Designing a nanobody against a Streptomyces phosphatase

The target is a Streptomyces phosphatase, possibly a single domain of it: MTHLPATPRGRRPHRPGPAEGLRAHSAALRSHAERLRSVAADLERRGPDTDPLRVEVSALADRCAVAAGGLTLAAVQLDGRRRPRRGSDDRT

The starting binder is this nanobody, numbered sequentially along its chain: QVQLQESGGGLVQAGGSLRLSCVASGRTSGLLPMVWFRQAPGKERKFVAAITLSTTIYAESVKGRFTISRDNAKNTVHLQMNSLKPEDTAVYYCHSRDWVTGIHYWGKGTQVTVSS

The structures here are computed rather than measured, so take every binding effect as a prediction.

Trial 1. Q: Would the binder replacements T55Q/R97F be a gain or a loss for binding?

A: A predicted loss, so the starting design remains the incumbent. Binder T55 grazes target S58, and binder R97 forms a salt bridge with target E56. The variant cannot be placed reliably on the target, and neither replacement can be blamed alone.

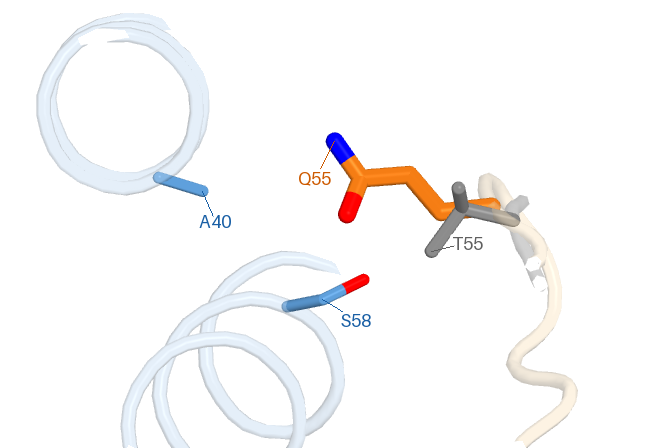
T55Q near target A40 and S58, with the old side chain gray, the new one orange and target residues blue. Each close-up shows one of several predicted models, with close polar atoms joined by dashes; some don't hold up in repeat predictions, and the text doesn't count them.

Trial 2. Q: Is S54K/A59H an upgrade?

A: No, more of a predicted sidegrade, and it is not kept. Binder S54 hydrogen-bonds to target S58 and D62, whereas lysine rests against D62 and makes a backbone hydrogen bond with it. Binder position 59 trades a glancing contact with target D51 for packing on target P48. These exchanges may roughly cancel.

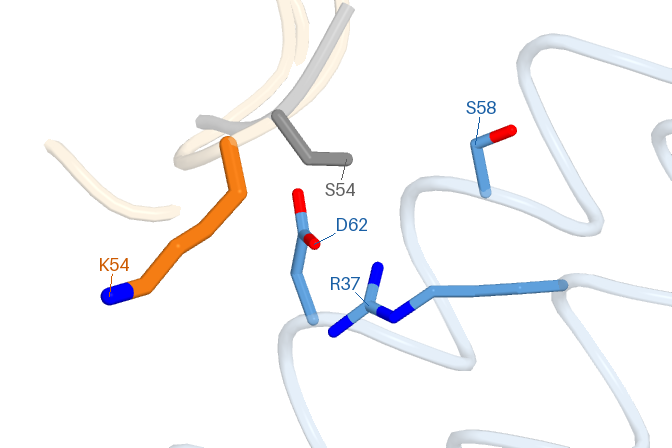
S54K with target R37, S58 and D62.

Trial 3. Q: Would you expect L53Y/V100W to destabilise the complex?

A: No, predicted stability stays about the same, and the incumbent stands. Binder Y53 keeps leucine's contacts with target D62 and also reaches target V66. Binder W100 loses valine's faint touch on target R63. Together, the larger side chains bring no evident benefit.

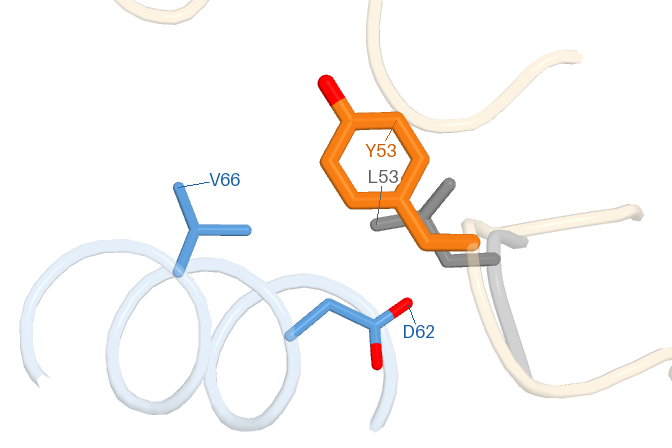
L53Y with target D62 and V66.

Trial 4. Q: How does A50L/V100A affect recognition of the target?

A: Predicted recognition suffers, and the pair is dropped. Binder A50 sits against target V55, while binder V100 only brushes target R63. Leucine may crowd a space that suits alanine, but the variant has no dependable pose to confirm this.

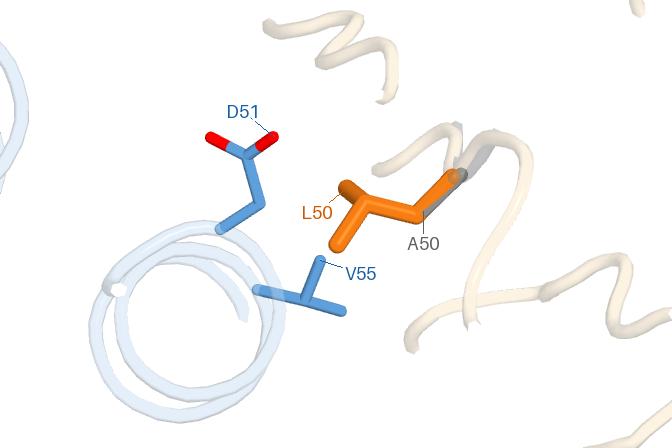
A50L overlaid on the earlier design's pose, with target D51 and V55.

Trial 5. Q: How should T55N/W99Y rank against the incumbent?

A: About level in predicted binding, so nothing carries forward. Binder N55, like threonine, just grazes target S58. Binder W99 covers target A59, L60 and R63; tyrosine keeps only the first of these but hydrogen-bonds to target E56. The polar contact may offset the lost packing.

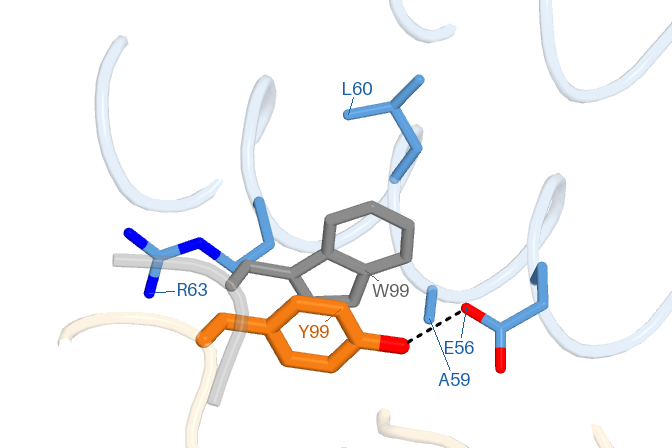
W99Y with target E56, A59, L60 and R63.

Trial 6. Q: Does L53P/S54L reduce binding?

A: No, it increases predicted binding, and this variant becomes the incumbent. Binder P53 only skims the target, while binder L54 takes over the packing and backbone hydrogen bond at target D62. Binder T55 gains hydrogen bonds to that aspartate too, although packing on target R54 and L60 is lost elsewhere. Proline restricts the backbone, so the pair may reshape the CDR2 loop around D62.

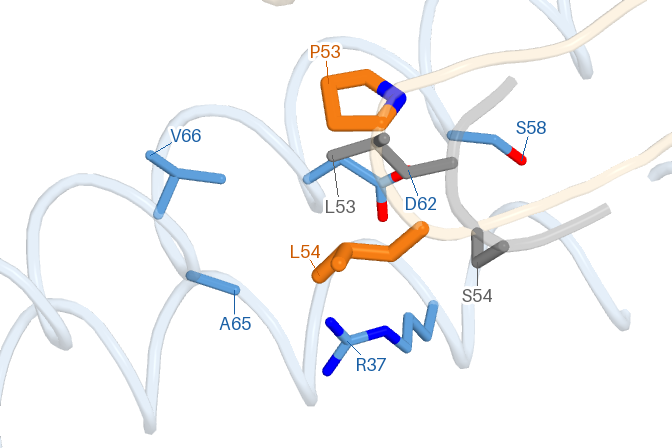
L53P/S54L with target R37, S58, D62, A65 and V66.

Trial 7. Q: Would A59Y/W99H be a gain or a loss?

A: A large predicted loss, so the incumbent stays. Binder A59 lightly touches target D51, and binder W99 lies against target R63. Added bulk at 59 or a smaller ring at 99 could be responsible, but the variant's placement is too uncertain to tell.

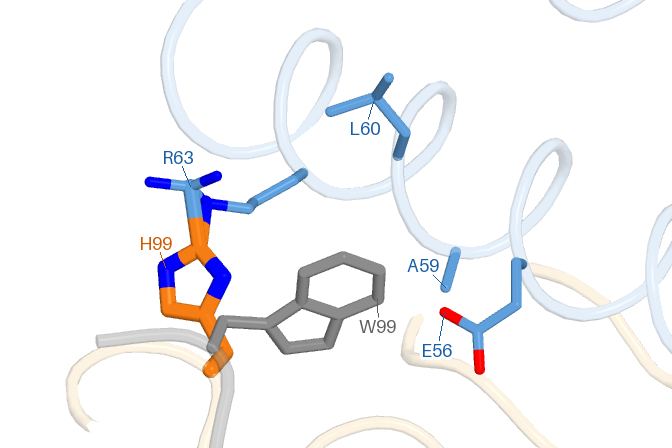
W99H with target E56, A59, L60 and R63.

Trial 8. Q: Is L54F/A59N an upgrade?

A: No, a steep predicted downgrade, and it is set aside. Binder L54 fits against target D62, where a rigid aromatic ring might sit less comfortably. However, binder A59, beside target D51, changes too, and no trustworthy pose emerges to separate the effects.

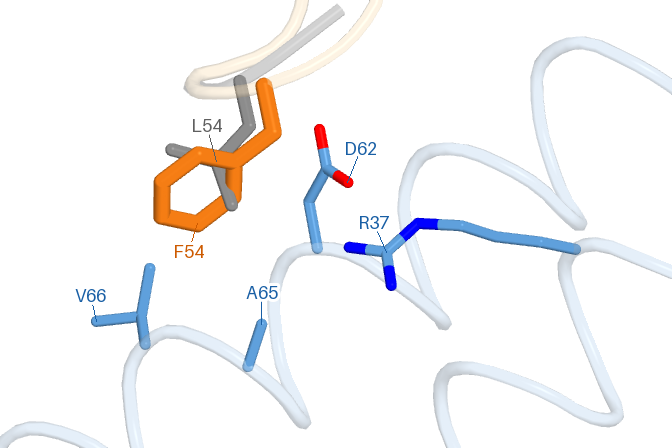
L54F with target R37, D62, A65 and V66.

Trial 9. Q: Would you expect A50L/T52I to destabilise the complex?

A: Yes, severe destabilisation is predicted, and neither replacement is kept. In the incumbent, binder T52 touches target A59 and hydrogen-bonds to target D62; isoleucine has no hydroxyl to offer. A50L, beside target V55, now appears in two losing variants without clear poses, which suggests crowding but does not prove it.

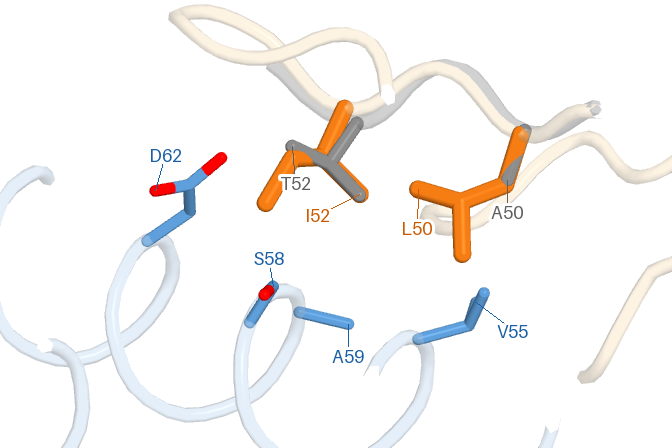
A50L/T52I overlaid on the earlier design's pose, with target V55, S58, A59 and D62.

Trial 10. Q: What does T52Y/H104R do to recognition of the target?

A: Predicted recognition improves greatly, giving a new incumbent. Binder Y52 lies along target S58, A59 and D62 and hydrogen-bonds to the backbone of target V55. Binder L54 now reaches target A65, while binder A50 leaves V55. Binder position 104 has no stable contact before or after, so tyrosine's broad ring and polar tip are the likelier cause, though untested alone.

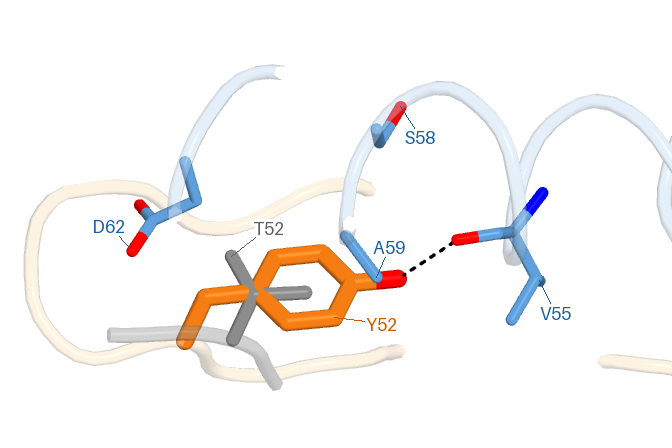
T52Y with target V55, S58, A59 and D62.

Trial 11. Q: Where should V35G/T55D rank against the incumbent?

A: Far below it in predicted binding, so it is discarded. Binder T55 hydrogen-bonds to target D62, and aspartate would bring two negative charges together. Glycine removes the side chain of binder V35, which grazes target V55. Without a reliable pose, both explanations remain inferences.

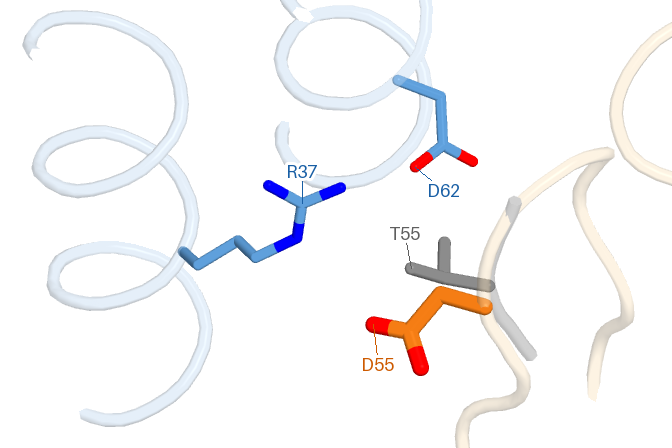
T55D with target R37 and D62.

Trial 12. Q: Does Y52N/L54N reduce binding?

A: Yes, predicted binding falls sharply, and the incumbent holds. Binder Y52 and L54 together cover target S58, A59, D62, A65 and V66. The variant finds no convincing placement, perhaps because two small polar amides cannot cover that stretch of helix.

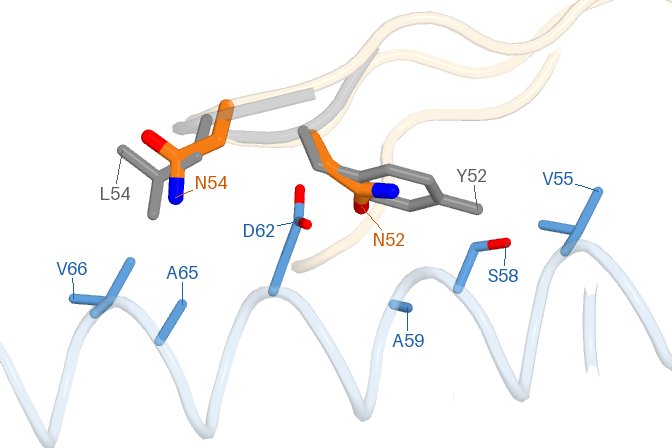
Y52N/L54N with target V55, S58, A59, D62, A65 and V66.

Trial 13. Q: Would P33S/M34I be a gain or a loss?

A: A predicted gain, and both replacements join the incumbent. Neither binder position touches the target steadily, just before or after the change, so contacts do not explain the result. An indirect effect on the shape of CDR1 is possible.

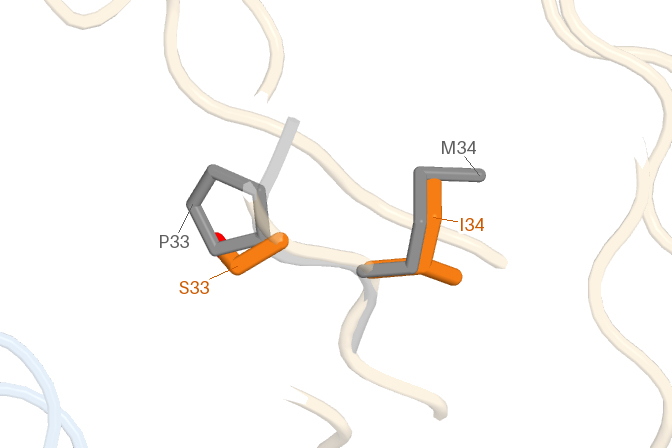
P33S/M34I, with no target residue close enough to draw.

Trial 14. Q: Is G30S/L54R an upgrade?

A: No, a major predicted downgrade, and it is dropped. Binder G30 has no lasting target contact, whereas binder L54 meets target D62, A65 and V66. Arginine might seem a good partner for aspartate, yet it may suit the two nonpolar neighbours poorly. The variant's own contacts are uncertain.

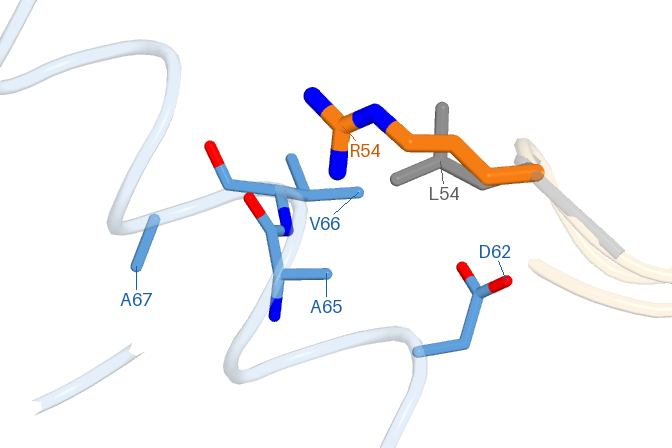
L54R overlaid on the earlier design's pose, with target D62, A65, V66 and A67.

Trial 15. Q: Would you expect Y52D/Y58R to destabilise the complex?

A: Yes, the complex is predicted to be far less stable, so the incumbent remains. Aspartate removes the ring of binder Y52 and would put negative charge near target D62. Binder Y58, which makes a backbone hydrogen bond with target R54, also changes, and no dependable pose settles the cause.

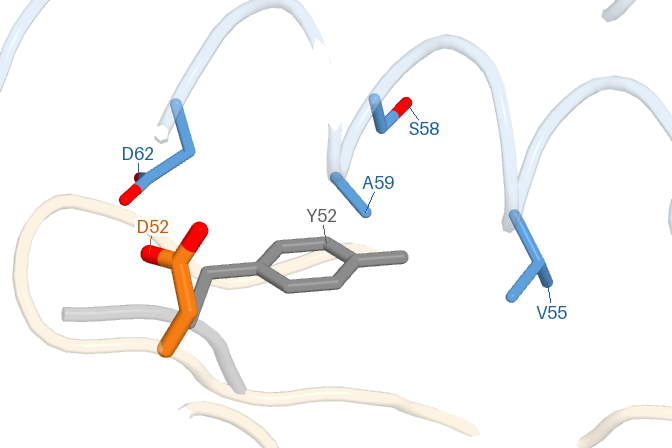
Y52D overlaid on the earlier design's pose, with target V55, S58, A59 and D62.

Trial 16. Q: Can we work out how Y52M/L54F affects recognition?

A: Predicted recognition suffers badly, and the pair is not kept. Binder M52 touches the same target residues as tyrosine but loses the hydrogen bond to the backbone of target V55. Binder F54 retains leucine's contacts, while binder I57 parts from target S58. The missing bond or a poorer fit may matter, even with such similar contacts.

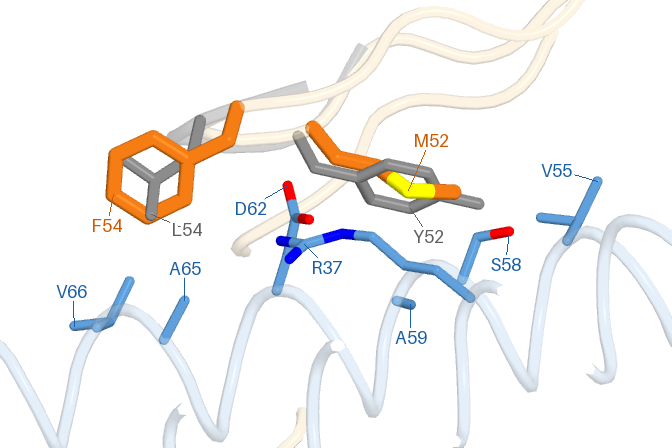
Y52M/L54F with target R37, V55, S58, A59, D62, A65 and V66.

Trial 17. Q: How should Y58K/R97P rank against the incumbent?

A: Roughly level in predicted binding, leaving the incumbent in place. Binder K58 preserves the backbone hydrogen bond with target R54, which apparently does not require tyrosine. Binder P97 gives up the salt bridge to target E56, suggesting that this bridge is dispensable here.

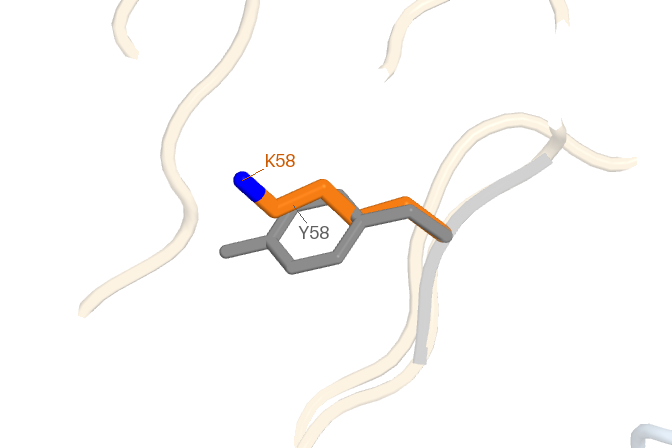
Y58K, with no target residue near enough to draw.

The best design comes from trial 13, carries P33S/M34I/T52Y/L53P/S54L/H104R and is predicted to bind far better than the start, with a confidently modelled interface: QVQLQESGGGLVQAGGSLRLSCVASGRTSGLLSIVWFRQAPGKERKFVAAIYPLTTIYAESVKGRFTISRDNAKNTVHLQMNSLKPEDTAVYYCHSRDWVTGIRYWGKGTQVTVSS

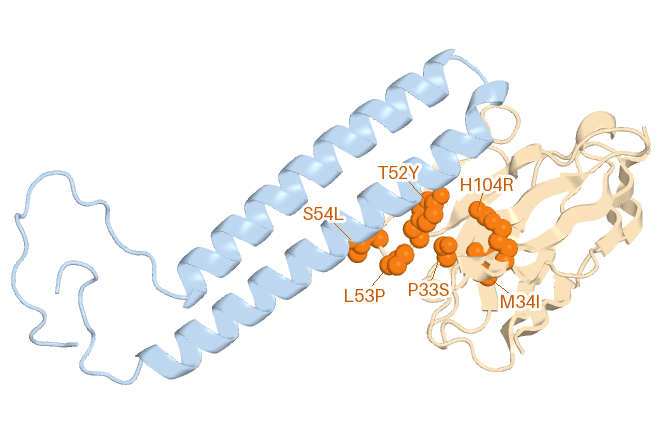
The final complex, with the target pale blue, the binder pale orange and side chains that differ from the start as orange spheres.

What, then, does this target want? The predictions favor a CDR2 loop fitted to the helical face from target V55 to V66. On the binder, that means tyrosine at 52 to pack and hydrogen-bond, proline at 53 paired with leucine at 54 beside target A65 and V66, and a neutral hydrogen-bonding threonine at 55 facing target D62.

Around this core, nonpolar binder V35, F47 and I57 cover target V55, and binder W99 rests on target R63. Binder K63 forms a salt bridge with target E44, and in the final model both binder R97 and R104 pair with target E56. The binder's S33/I34 combination is favored without direct contact.

The predictions argue against acidic side chains near target D62, giving up binder Y52, enlarging binder A50, or exchanging binder L54 for an aromatic, polar or charged residue. Because the replacements all come in pairs, each of these single-position preferences remains an inference.